The target is a cysteine peptidase family C39 domain-containing protein from Bacteroidota.

Target sequence: MNSVKAKYKSFVRQRGKSDCGVACLLTIIRLYKGDCPYDTLRIWSRMSEMGTSIKGLKEAANQTGLTAEAYLVDNLNEFKNETSFPCIIHVLNSQNLPHYSVCCGISNDGKFLIFDPAIGFELWNESKLSSRWKSKVLLLLSPSENFIIVRFT

Starting binder sequence: KMYKVKHDEDYDEDLEEMVKEFQKMFRKFREHDNEELKEAYVDFWILLVKYEVENYDEEIKKALAEQLKQIFKEFKKLFKKYFGDDEEERRRR

Modelled complex:
Amino acid sequence: MNSVKAKYKSFVRQRGKSDCGVACLLTIIRLYKGDCPYDTLRIWSRMSEMGTSIKGLKEAANQTGLTAEAYLVDNLNEFKNETSFPCIIHVLNSQNLPHYSVCCGISNDGKFLIFDPAIGFELWNESKLSSRWKSKVLLLLSPSENFIIVRFT
Amino acid sequence: KMYKVKHDEDYDEDLEEMVKEFQKMFRKFREHDNEELKEAYVDFWILLVKYEVENYDEEIKKALAEQLKQIFKEFKKLFKKYFGDDEEERRRR
């Protein structure tokens, strides 16, 4: 909880109905102390009125110097024990529509700290994660040698 | 490890064409809040995401692609059911 609040300025809310993926990606970039103009990420991700595909997010991440890898998770124990947080998860929102959120980590009591660019921070138990994460798809991101760290006061 | 196994370029091209056609229909569908079309859209998107990340089993990847084609056909049928007159009117112009 405290580390999430200390990084609160890095968390990007979406500006419309279709840009949750771009907001998640910019959030990850800023958590690694990089930056990128929002409109540049929209273009690189090929964001549309339908949102952004995993392929689009991956290609945009690579353009910023993040290495991005997407895969299917077999079960929640694999996710809990083997995932490098933060990561982007492909979920259904409360209206049962496709959405992206950032999973920031797991609390000491086993709950998932979720940043949803539409509504903010939530804590999800395993049941809620299982019901919302129907695709079981995540995107793991890490800086490569090409990733540019920026410093601002 | 994962994600990108070398895949047939023609196959990716067919999928990209489906997504572009879907985007055109989405603009009309978005304004009308149709539950049947919404469910088909969600199913398509979930399968598309699974397809994009399935790079370890070629048989599963092919099955997902076939399911995507079938769902796209069903979505087109539903779209024409609800918006077919608009399509014919636009074509006559």
């Amino acid at each position: 909880m405290n580390s999430v609040k200390a990084k609160y300025k890095s968390f990007v809310r979406q500006r419309g109905k279709s840009d949750c993926g771009v907001a998640c990606l910019l959030t990850i970039i800023r958590l690694y102390k990089g930056d990128c103009p929002y409109d540049t990420l929209r273009i690189w991700s090929r964001m549309s009125e339908m949102g952004t595909s995993i392929k689009g997010l991956k290609e945009a991440a690579n353009q910023t110097g993040l290495t991005a890898e997407a895969y299917l998770v077999d079960n929640l124990n694999e996710f809990k024990n083997e995932t490098s947080f933060p990561c982007i998860i492909h979920v259904l929102n409360s209206q049962n529509l496709p959405h992206y959120s950032v999973c920031c980590g797991i609390s000491n009591d086993g709950k998932f700290l979720i940043f949803d660019p539409a509504i903010g921070f939530e804590l999800w138990n395993e049941s809620k994660l299982s019901s919302r994460w129907k695709s079981k798809v995540l995107l793991l991101l890490s800086p490569s040698e090409n990733f540019i760290i920026v410093r601002f006061t | 490890k994962m994600y990108k196994v070398k895949h047939d370029e023609d196959y990716d091209e067919d999928l990209e064409e489906m997504v572009k056609e879907f985007q055109k229909m989405f603009r009309k569908f978005r304004e009308h809040d149709n539950e049947e079309l919404k469910e088909a859209y969600v199913d398509f998107w979930i399968l598309l995401v699974k397809y994009e990340v399935e790079n370890y089993d070629e048989e599963i990847k092919k099955a997902l692609a076939e399911q995507l084609k079938q769902i796209f056909k069903e979505f087109k049928k539903l779209f024409k059911k609800y918006f077919g007159d608009d399509e014919e009117e636009r074509r006559r112009r």

All structures and binding outcomes described here are computed predictions, not measurements.

## F26M+E54K

This mutant ranks worse than the starting design, the initial reference. Binder F26, in the first helix, lies against target E49 and M50, while loop residue E54 has no steady partner. The mutant cannot be placed reliably, so the cost could come from either the lost ring or the reversed charge.

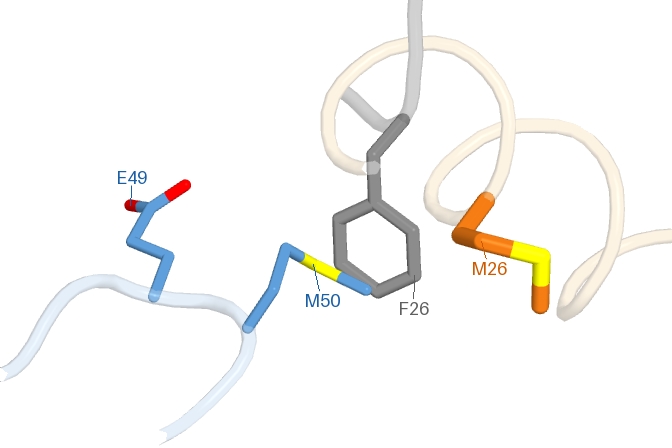
F26M beside target E49 and M50, with the old side chain gray, the new one orange and target residues blue. Each close-up shows one of several predicted models, with close polar atoms joined by dashes; only those that persist from model to model count as bonds in the text.

## F22M+R27W

Predicted binding is weaker. In the reference, F22 rests on target M50 and R27 forms a salt bridge with target E49. Tryptophan cannot supply that charge, but the mutant's pose is uncertain and neither substitution is isolated.

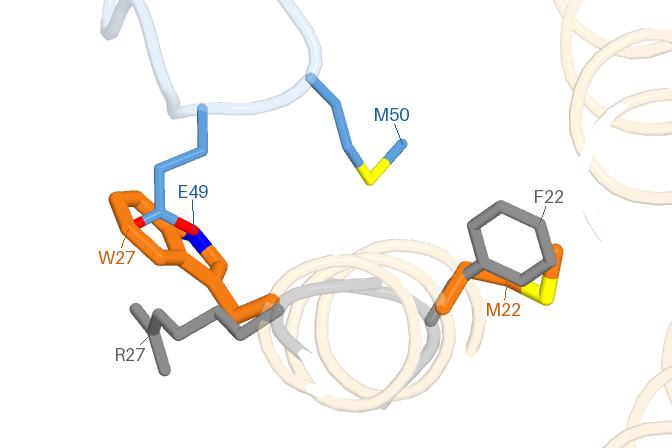
F22M+R27W laid onto the reference pose, near target E49 and M50.

## Y41F

The predicted effect is negative. Y41, in the binder's second helix, packs against target M50 and P98. Removing only its hydroxyl leaves no dependable pose, which these packing contacts do not explain.

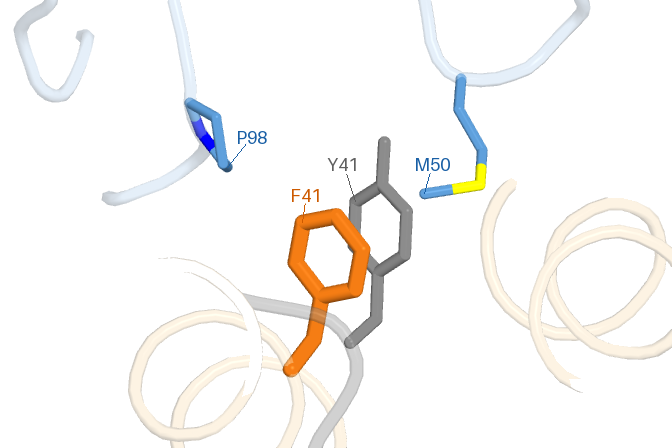
Y41F with target M50 and P98.

## E54D

This mutant ranks far better and becomes the reference. Where glutamate had no steady contact, aspartate forms a salt bridge with target K58 and hydrogen bonds to the backbone of target A70, including through its own main chain. The shorter side chain probably holds its carboxylate where it can fasten the binder's loop to this strand. Elsewhere, binder W45 gains contact with target T52, and V42 leaves target L97.

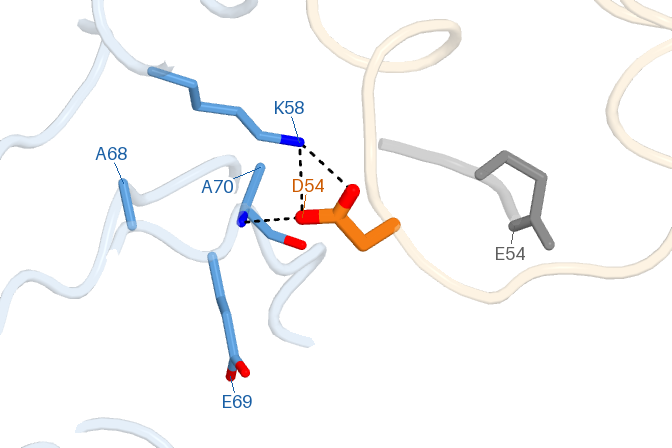
E54D with target K58, A68, E69 and A70, the old binder laid onto the new pose.

## R27Q+V49L

Predicted binding is much weaker. R27Q removes the charge paired with target E49, and V49L enlarges a second-helix side chain that sits against target I54, H90 and V137. Lost attraction and crowding are both plausible, but no reliable pose is available to distinguish them.

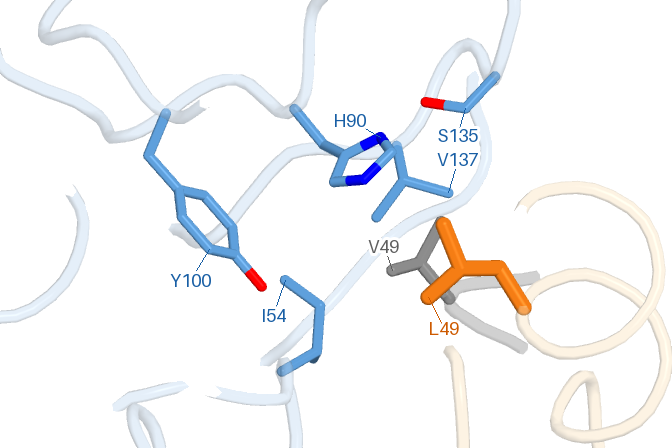
V49L among target I54, H90, Y100, S135 and V137.

## Q23I+R27Q

The pair ranks far worse. Binder I23 still touches target M50 but loses glutamine's hydrogen bond to target S48. Q27 stays against target E49 without the salt bridge, and binder Y41 gains contact with target L97. Packing apparently cannot make up for the lost polar interactions, though each substitution's share is unknown.

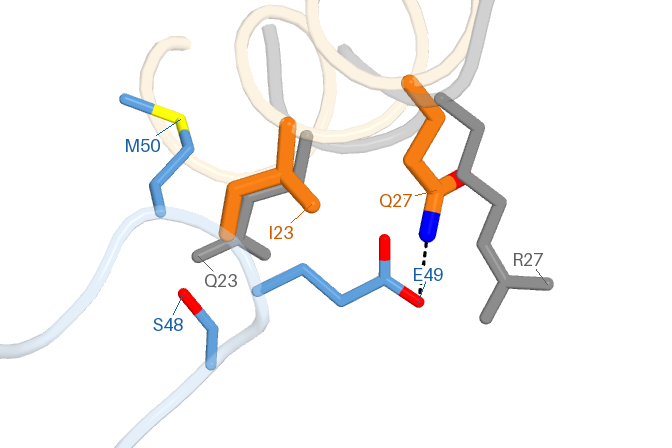
Q23I+R27Q facing target S48, E49 and M50.

## Y41F with D54 present

On the current reference, Y41F has a large negative predicted effect. The tyrosine's packing on target M50 and P98 again gives way to an uncertain pose. The repeat suggests that the hydroxyl matters, although it has no evident partner on the target.

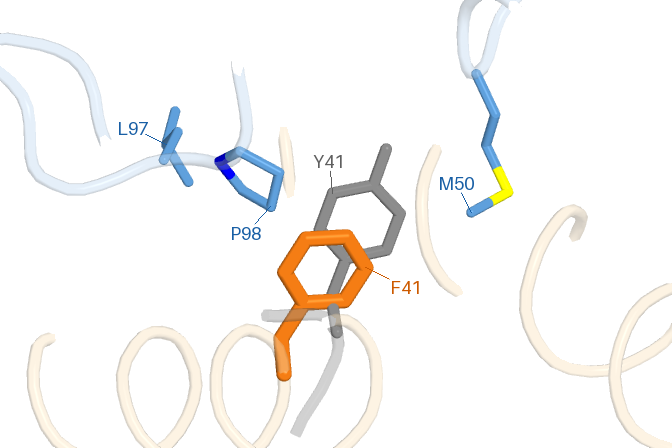
Y41F near target M50, L97 and P98.

## Q23I+K38Q

This combination ranks far worse. I23 again lacks the hydrogen bond to target S48. In the second helix, K38 bonds to the backbone of target Q95 and lies along N96 and L97, whereas the shorter, neutral Q38 retains only L97. Binder W45 also loses target T52 and S53. Either substitution could be responsible.

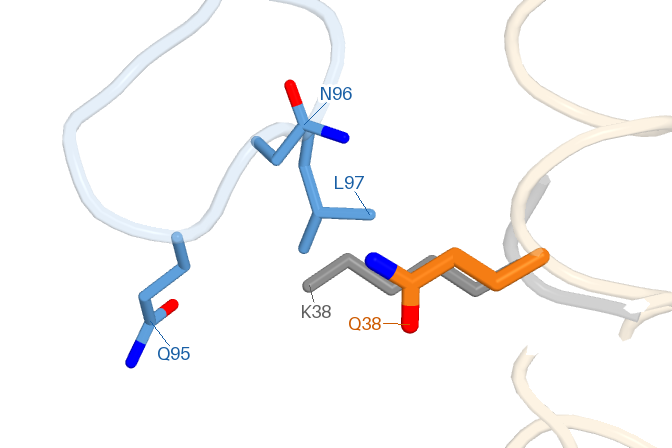
K38Q beside target Q95, N96 and L97.

## V53M

Predicted binding falls sharply. Binder V53, in the loop after the second helix, nestles against target Y71, L72 and V137. Methionine is also hydrophobic but yields no trustworthy pose, suggesting that the site suits a compact, branched side chain.

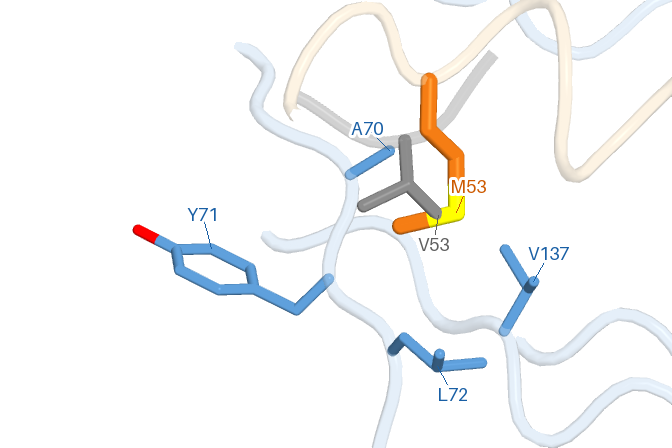
V53M with target A70, Y71, L72 and V137.

## R30I+V49F

The mutant ranks far worse and cannot be positioned with confidence. Binder R30 only grazes target E49, while V49 is set against target I54, H90 and V137. An oversized ring would fit the earlier result with leucine, but the loss of arginine may also contribute.

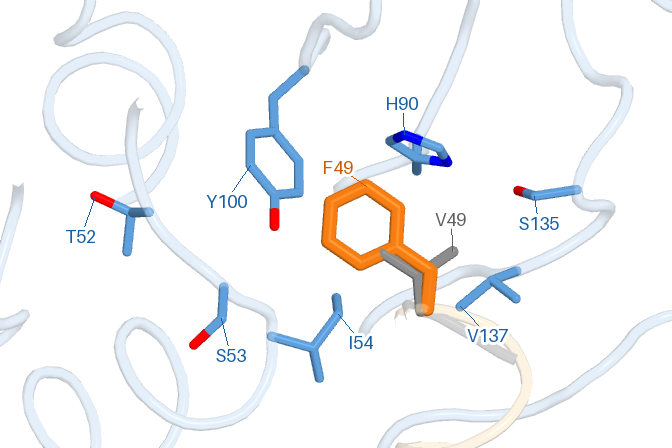
V49F surrounded by target T52, S53, I54, H90, Y100, S135 and V137.

## W45S+K77A

Predicted binding is stronger, and both substitutions enter the reference. W45, in the second helix, spans target M50, T52, S53 and P98, while serine keeps only P98. Binder Y41 exchanges target M50 for L97. Position 77, in the third helix, has no steady target contact before or after. Less bulk may let the second helix settle more comfortably, but the contacts do not establish this, and K77A may share the credit.

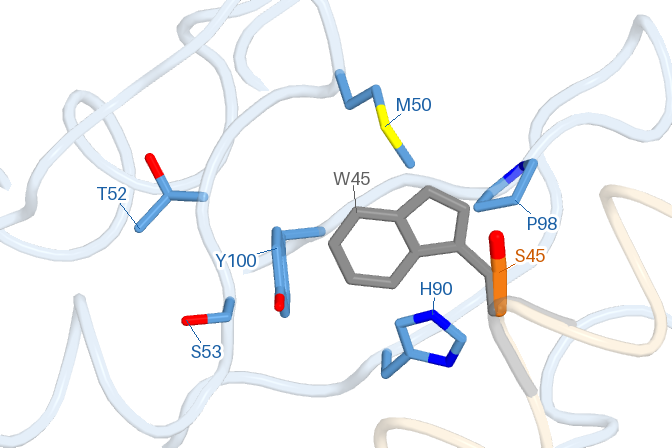
W45S with target M50, T52, S53, H90, P98 and Y100.

## K4P+V49A

This mutant ranks better and becomes the reference. Binder position 4, in a loop, makes no steady target contact as either residue. A49 gives up target I54 but keeps H90 and V137. Binder S45 now hydrogen bonds to target H90, the backbone of binder E52 bonds to target K58, and Q23 packs on target S48, while Y41 leaves target L97. A smaller residue at 49 may allow a closer approach, consistent with the leucine and phenylalanine mutants, although none of them isolates this position.

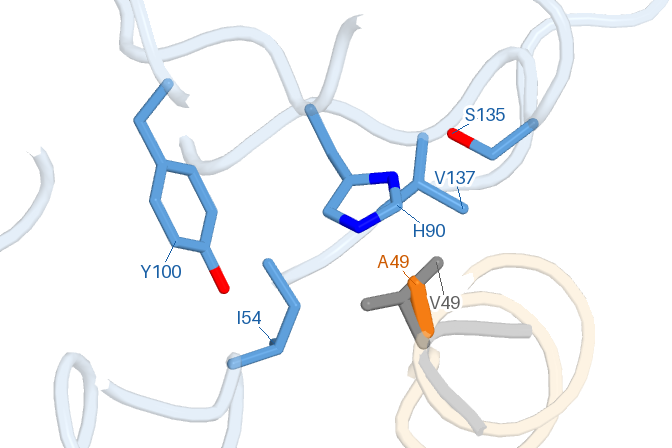
V49A among target I54, H90, Y100, S135 and V137.

## Q23M

The predicted effect is negative. Methionine preserves packing on target M50 but loses both the hydrogen bond and the packing with target S48. Together with the isoleucine mutants, this suggests that a nonpolar residue is a poor match here.

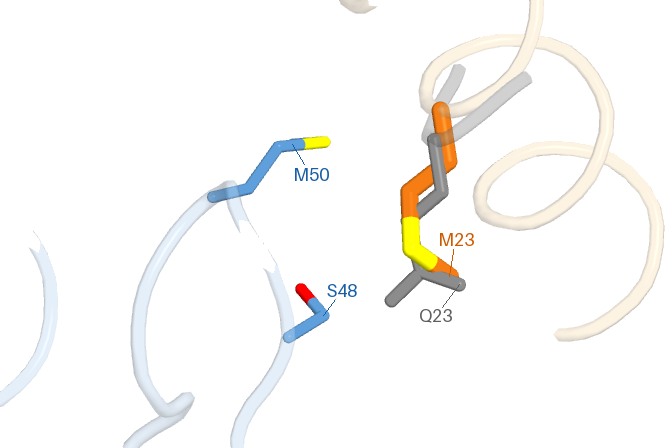
Q23M next to target S48 and M50.

## E39K

The ranking is essentially unchanged, and the reference stands. Neither residue at this second-helix position engages the target steadily, which probably explains why reversing the charge is tolerated.

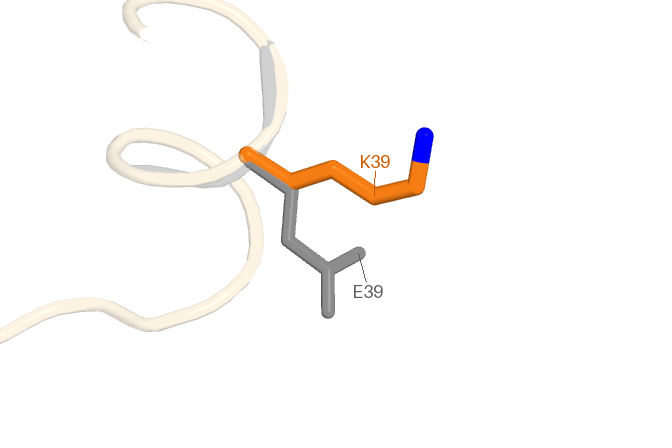
E39K, with no target residue close enough to be drawn.

## Q23K+F83V

Predicted binding stays about the same, so neither substitution is kept. Binder K23 packs on target S48 but loses the hydrogen bond to it and the contact with target M50. Binder R30 gains a hydrogen bond to the backbone of target E49, perhaps compensating. Position 83, in the third helix, has no steady target contact either way. The glutamine's bond thus appears dispensable in this combination.

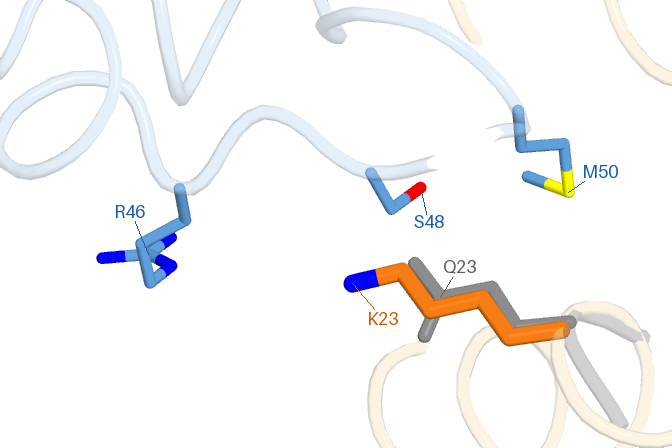
Q23K near target R46, S48 and M50.

## What the target favors

The best design carries K4P+W45S+V49A+E54D+K77A and ranks far better than the start, with a confidently predicted interface.

Final binder sequence: KMYPVKHDEDYDEDLEEMVKEFQKMFRKFREHDNEELKEAYVDFSILLAKYEVDNYDEEIKKALAEQLKQIFKEFKALFKKYFGDDEEERRRR

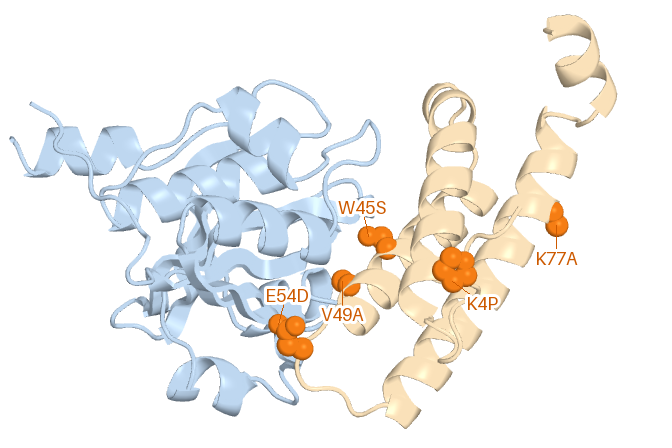
The final complex, with the target pale blue, the binder pale orange and side chains that differ from the start as orange spheres.

The predictions most clearly favor aspartate at binder position 54, engaging target K58 and A70, beside a compact valine at 53 against target A70, Y71, L72 and V137. Along the second helix they favor Y41 on target P98 and, on the evidence of paired substitutions, small residues at 45 and 49 facing target H90. The best design also keeps K38 bonded to the backbone of target Q95, and E52 bonded to that of target I54 and K55.

On the first helix, the favored arrangement places aromatic F22 and F26 on target M50, positively charged R27 and R30 at target E49, and a polar residue at 23 beside target S48, though only position 23 is tested alone. The predictions argue against methionine at 53, phenylalanine at 41 and nonpolar residues at 23, and more tentatively against enlarging 49 or removing the positive charge at 27 or 38.